# Editing a nanobody against SdhE

The target is SdhE, an FAD assembly factor from Gammaproteobacteria. The site is a mostly helical surface with a few loop residues, mixing hydrophobic and charged side chains.

Target sequence: MSVRSETFRRIQWQCRRGLNEVEVILIPFLEQQFEQLSSEEQQTFEVLLANEDMDLFDWFTRRAVSDEDSVQLLVEKILSCVESKF

The binder is a 122-residue nanobody with the starting sequence: QVQLQESGGGLVQAGGSLRLSCAASGNIYRIIKTGWYRQAPGKEREFVASILLGVDKKYADSVKGRFTISRDNAKNTVYLQMNSLKPEDTAVYYCAVVGVESPYDYEQNSYWGQGTQVTVSS

In silico complex, binder last:
Amino acid sequence: MSVRSETFRRIQWQCRRGLNEVEVILIPFLEQQFEQLSSEEQQTFEVLLANEDMDLFDWFTRRAVSDEDSVQLLVEKILSCVESKF
Amino acid sequence: QVQLQESGGGLVQAGGSLRLSCAASGNIYRIIKTGWYRQAPGKEREFVASILLGVDKKYADSVKGRFTISRDNAKNTVYLQMNSLKPEDTAVYYCAVVGVESPYDYEQNSYWGQGTQVTVSS
Repeated sequence: MSVRSETFRRIQWQCRRGLNEVEVILIPFLEQQFEQLSSEEQQTFEVLLANEDMDLFDWFTRRAVSDEDSVQLLVEKILSCVESKF
Repeated sequence: QVQLQESGGGLVQAGGSLRLSCAASGNIYRIIKTGWYRQAPGKEREFVASILLGVDKKYADSVKGRFTISRDNAKNTVYLQMNSLKPEDTAVYYCAVVGVESPYDYEQNSYWGQGTQVTVSS
């Protein structure tokens, strides 16, 4: 999105979590990468955000994988952005 | 200004152990990932180990079973326990961190330490 749309603001709100460990991964990804995602990936991100903080934490720490392949592929993309910084 | 300080390097005989520490200081709100890399003379820097969110640990194949990474959240310190050391482990070991400096700006930044020498004699 070239302009901060109502959709972006709604998703931004959903990235605010009760668990800071998840939030510090989600918010930078949203701000830096979300607009470069395909429409399908953006919809998948919204599906991902509908899950509970502990599920997200378990996925981001690789203690669990999502049962939905598209969500798991997006989890790995989110993690690769953190891992690519060095 | 975030600074990383490695410590615990030195000279050890083959089969011995060392414990490296990486302490972060300065304005850091959250550490997301810490990694250890090493570089021997004339070689490229190579990955050794990493820990993500204090939970997800990864190791290079050459160190699996001998090295253990861990994090002490209370001290913002990450450790690399190196057992059964070999002359091939001789290198400068670097700590690297991905973190967020402020609860008001979630920009992820990367930082590198200056390195600590590990020398393993035969």

Numbering is sequential along each chain rather than following an antibody scheme. All structures and binding outcomes here are computed, and none is an experimental measurement. Each round edits the template, meaning the best design so far.

## Round 1: K33L

Binder Lys33, in CDR1, rests against target Phe86. In the prediction, K33L appears to boost binding greatly, and it enters the template. Leucine keeps that contact and adds target Val82 and Glu83. A nonpolar side chain probably suits the patch around Val82 and Phe86 better than a charge that is costly to bury.

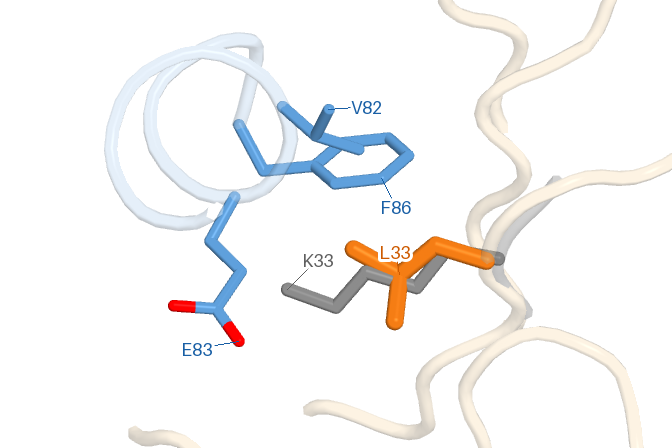
K33L beside target Val82, Glu83 and Phe86, with the old side chain gray, the new one orange and target residues blue. Dashes in these pictures mark polar contacts in a single prediction; some don't hold up in repeat predictions, and the text doesn't count them.

## Round 2: Y106G

Binder Tyr106, in CDR3, hydrogen-bonds to target Glu23 and lies across Val24, Ile27 and Pro28. With Y106G, predicted affinity stays about where it was, so the template is unchanged. Those contacts vanish, as does binder Trp112's contact with target Phe86. A new backbone hydrogen bond from the glycine to target Gln32 may partly compensate.

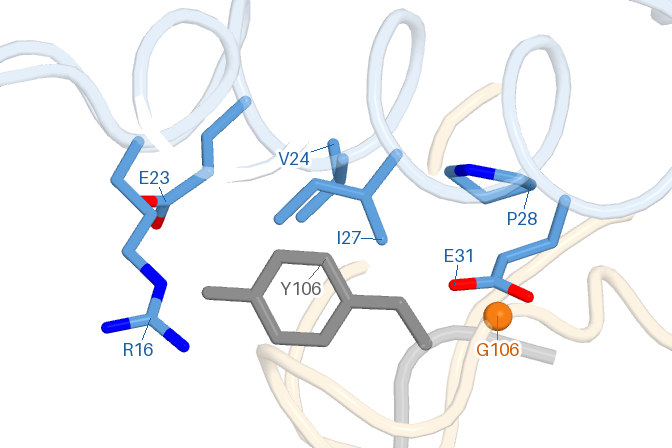
Y106G with target Glu23, Val24, Ile27 and Pro28.

## Round 3: K58Y

Binder Lys58, in CDR2, forms a salt bridge with target Glu83 while sitting near the target's like-charged Arg62. On K58Y, modelled binding goes down, and lysine stays. Tyrosine finds no lasting contact, suggesting that the salt bridge is worth more than any relief from repulsion.

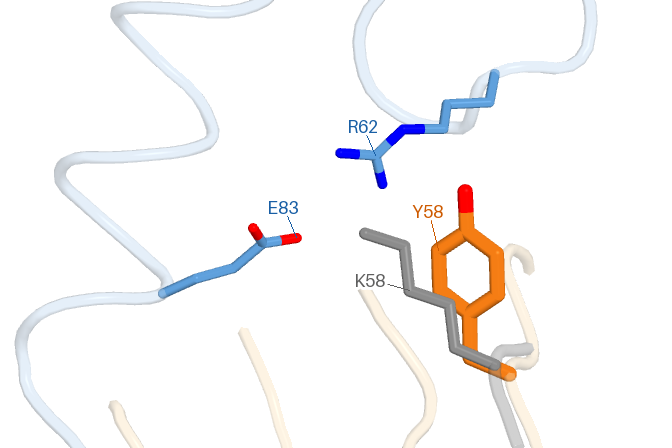
K58Y with target Arg62 and Glu83.

## Round 4: V98N

Binder Val98, in CDR3, nestles against target Lys85 and Phe86. V98N yields a binder predicted to be looser and is dropped. Asparagine keeps both contacts and hydrogen-bonds to the target's Val82 backbone, but binder Ile32, Leu33 and Leu53 lose target Ile25, Val82 and Phe57, respectively. A polar group here seems to unsettle the wider hydrophobic packing.

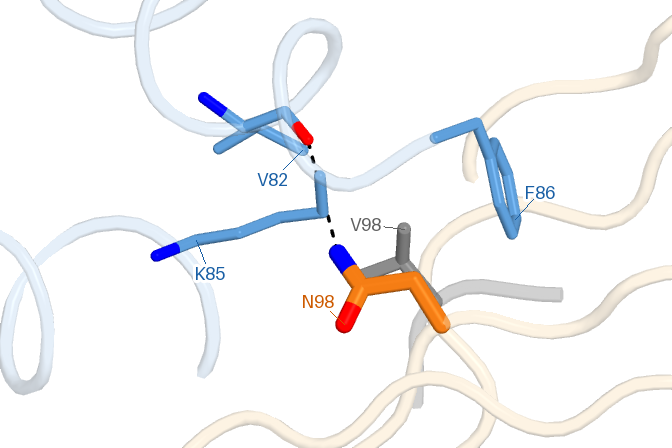
V98N with target Val82, Lys85 and Phe86.

## Round 5: L52I

Binder Leu52, in CDR2, only grazes target Phe60, Thr61, Arg62 and Leu79. As modelled, L52I appears to compromise binding, so leucine remains. Isoleucine brushes the same residues except Arg62, a difference too faint to explain the result.

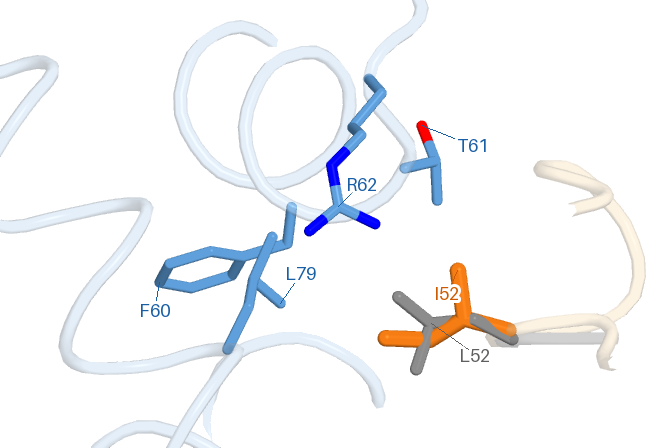
L52I with target Phe60, Thr61, Arg62 and Leu79.

## Round 6: T34S

Binder Thr34, in CDR1, has no consistent contact with the target. With T34S, predicted affinity rises, and the template becomes K33L+T34S.

Serine only skims target Phe86, but binder Phe47 and Ser50 now meet that residue, and binder Tyr37 hydrogen-bonds to its backbone. Meanwhile, binder Trp112 loses Phe86 and binder Leu33 loses target Val82. The benefit is probably indirect, arising from a different seating of Phe86.

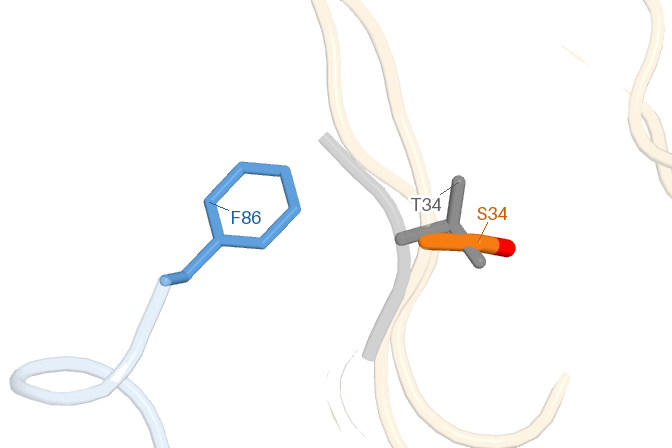
T34S with target Phe86.

## Round 7: R30S

Binder Arg30, in CDR1, leans on target Val24. On R30S, computed binding stays put, and the template keeps arginine. Serine also reaches Val24, so the long, charged side chain seems dispensable.

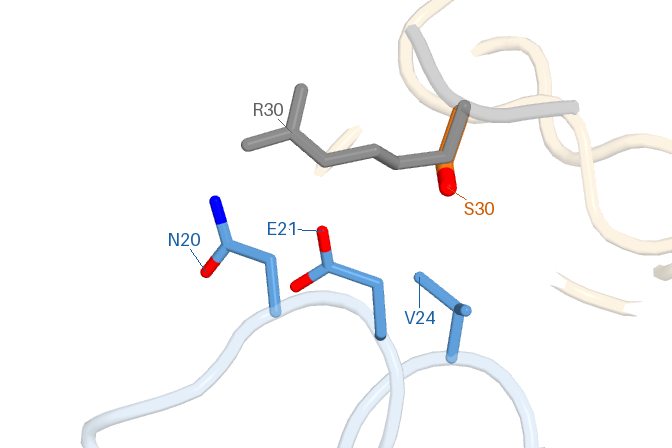
R30S with target Asn20, Glu21 and Val24.

## Round 8: G35L

Binder Gly35, in CDR1, lies just within reach of target Phe86. G35L yields a looser binder in the prediction and is set aside.

Leucine presses on Phe86, as binder Ser110 and Trp112 now do. However, binder Leu33 trades Phe86 for target Val82, and the binder loses its Phe47 contact and Tyr37 hydrogen bond to Phe86. The added bulk probably displaces the ring from a better position.

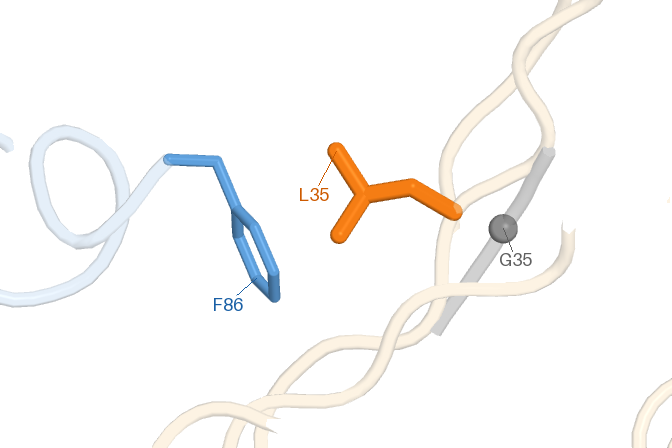
G35L with target Phe86.

## Round 9: V98D

Binder Val98 still sits against target Lys85 and Phe86. By the calculation, V98D appears to compromise binding severely, and valine stays.

Aspartate touches both residues but forms no salt bridge with Lys85. Binder Trp112 regains Phe86, while binder Tyr37 loses its hydrogen bond and binder Tyr29 and Ile32 lose target Val24 and Ile25, respectively. Together with V98N, this suggests that burying a polar group here is costly, and burying a charge more so.

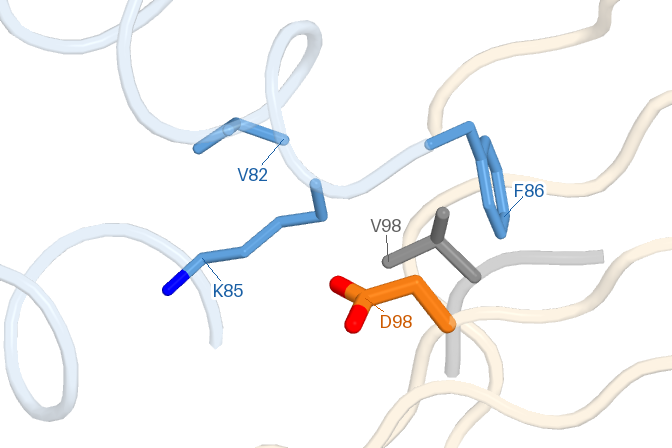
V98D with target Val82, Lys85 and Phe86.

## Round 10: P103A

Binder Pro103, in CDR3, makes no sustained target contact. With P103A, modelled affinity holds about level, and the template stands. Alanine merely brushes target Arg16, consistent with a peripheral position.

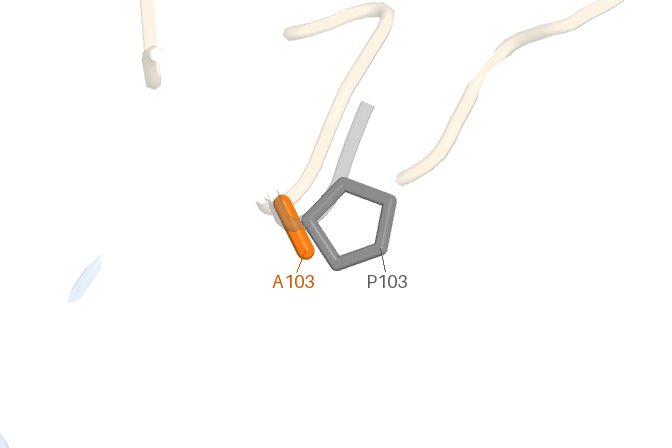
P103A, with no target residue close enough to draw.

## Round 11: S50P

Binder Ser50, in CDR2, touches target Phe86. On S50P, predicted binding goes down, so serine is retained. Proline still meets Phe86, though binder Tyr29 loses target Val24. Proline restricts the backbone and lacks an amide hydrogen, which may disturb the binder's local shape.

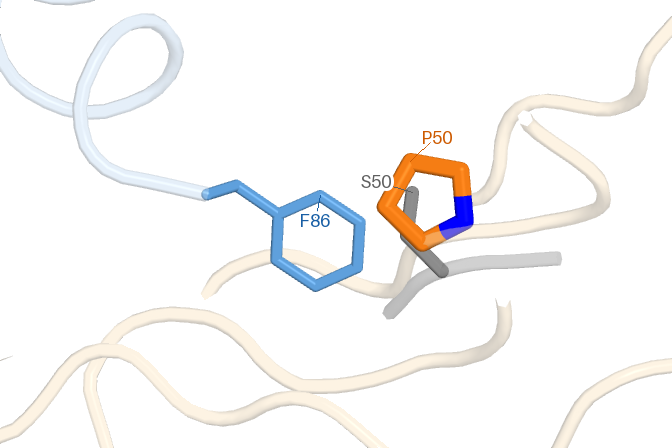
S50P with target Phe86.

## Round 12: L33I

Binder Leu33 currently contacts target Glu83 and Phe86. L33I yields a binder predicted to be tighter, and it is carried forward. Isoleucine holds both contacts and recovers target Val82. Since the two side chains are similar in size and chemistry, branching nearer the backbone probably gives the better fit.

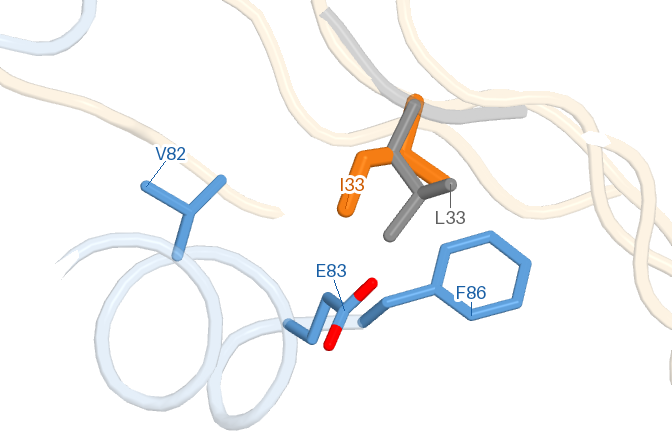
L33I with target Val82, Glu83 and Phe86.

## Round 13: S34Y

Binder Ser34 makes glancing contact with target Phe86. In the prediction, S34Y appears to be neutral, and serine stays. The much larger tyrosine also just grazes Phe86, so small size alone is unlikely to explain serine's advantage over threonine.

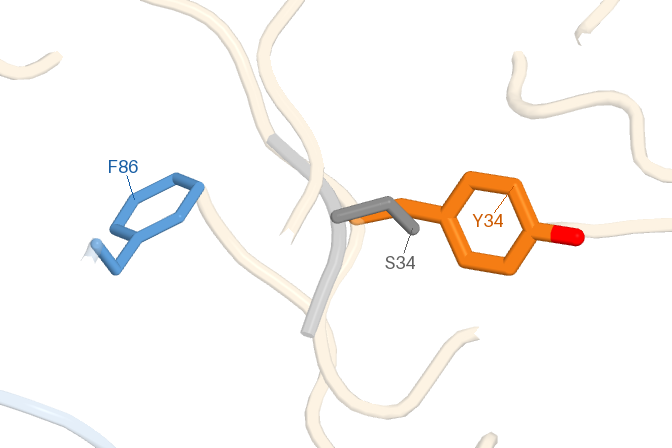
S34Y with target Phe86.

## Round 14: A96T

Binder Ala96, in CDR3, abuts target Phe86. With A96T, computed affinity is essentially unchanged, and the template keeps alanine. Threonine makes the same contact, suggesting room for a little more bulk but no reward for it.

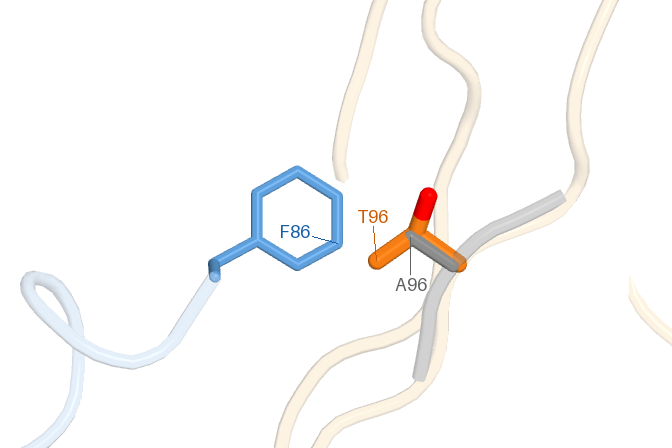
A96T with target Phe86.

## Round 15: S50F

Binder Ser50 remains against target Phe86. On S50F, modelled binding stays put, and the edit is not kept. Phenylalanine touches Phe86 and adds target Glu83. Tolerance of such a large residue supports the idea that proline's problem lies in the backbone.

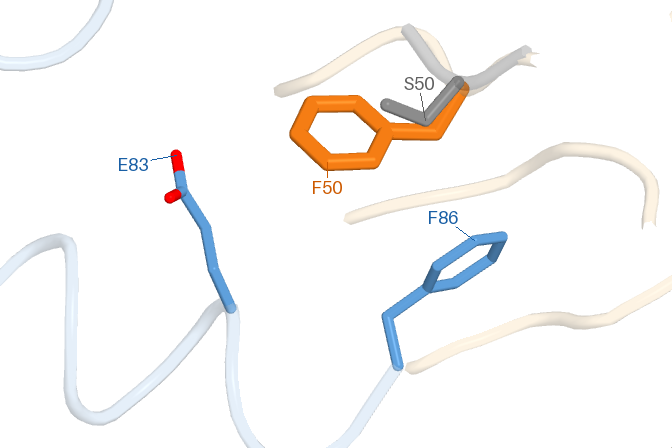
S50F with target Glu83 and Phe86.

## Round 16: Q108E

Binder Gln108, in CDR3, contacts target Pro28, Val82 and Lys85, hydrogen-bonding to Lys85 and the target's Val24 backbone. Q108E yields a binder predicted to be about equivalent to the template, which keeps glutamine.

Glutamate preserves the packing and forms a salt bridge with Lys85, but gives up the backbone bond. Binder Tyr29 also loses target Asn20 and Val24, and binder Ile32 loses target Ile25. The gain and losses plausibly cancel.

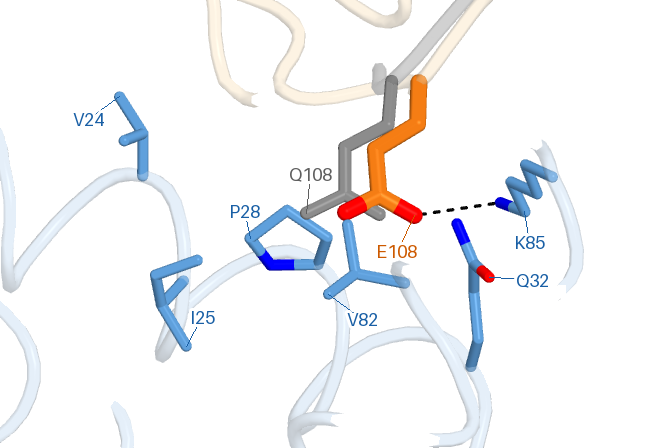
Q108E with target Val24, Pro28, Val82 and Lys85.

## Round 17: D105L

Binder Asp105, in CDR3, has no regular partner on the target. As computed, D105L appears to be neutral, leaving the template unchanged. Leucine finds no partner either, which probably explains why removing the charge matters little.

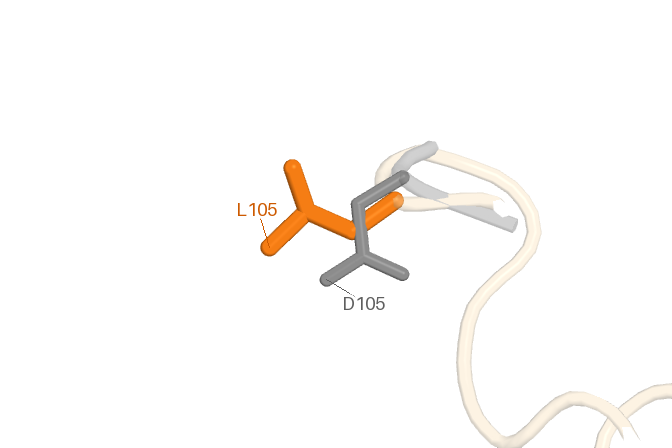
D105L, with no target residue close enough to draw.

## The final design and what SdhE wants

The best design is K33I+T34S, predicted to bind far better than the starting nanobody, with an interface modelled with confidence.

Final sequence: QVQLQESGGGLVQAGGSLRLSCAASGNIYRIIISGWYRQAPGKEREFVASILLGVDKKYADSVKGRFTISRDNAKNTVYLQMNSLKPEDTAVYYCAVVGVESPYDYEQNSYWGQGTQVTVSS

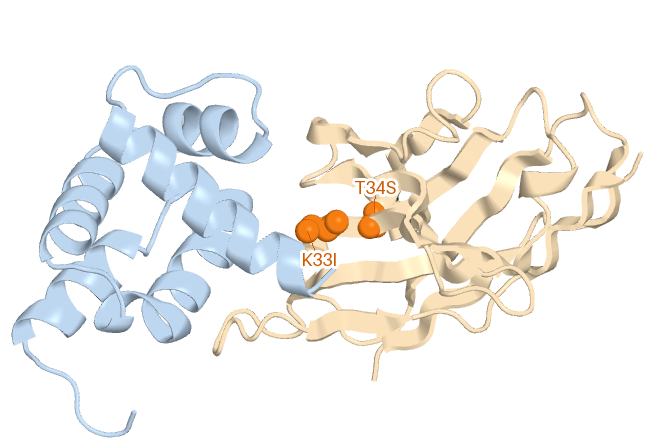
The final complex, with the target pale blue, the binder pale orange and the side chains changed by K33I+T34S as orange spheres.

The predictions favor a binder that surrounds target Phe86, here using binder Ile33, Tyr37, Phe47, Ser50, Ala96 and Val98. They prefer a branched hydrophobic side chain at binder position 33, isoleucine above leucine, and nonpolar valine at 98. Serine does better than threonine at 34, with tyrosine about as good, while glycine at 35 seems to leave room for the target's ring.

Elsewhere, the predictions favor binder Lys58 for its salt bridge to target Glu83, and leucine over isoleucine at 52. Binder Ile32, Leu53 and Val55 cover the target's hydrophobic Val24, Ile25 and Phe57, although no edit tests them. The edits tried at binder positions 30, 96, 103, 105, 106 and 108 make little predicted difference, so even a well-connected residue can be replaceable.

The binder changes to avoid, on these predictions, are a return to lysine at 33, bulk at 35, proline at 50, loss of the salt bridge at 58, and a polar or, especially, acidic side chain at 98.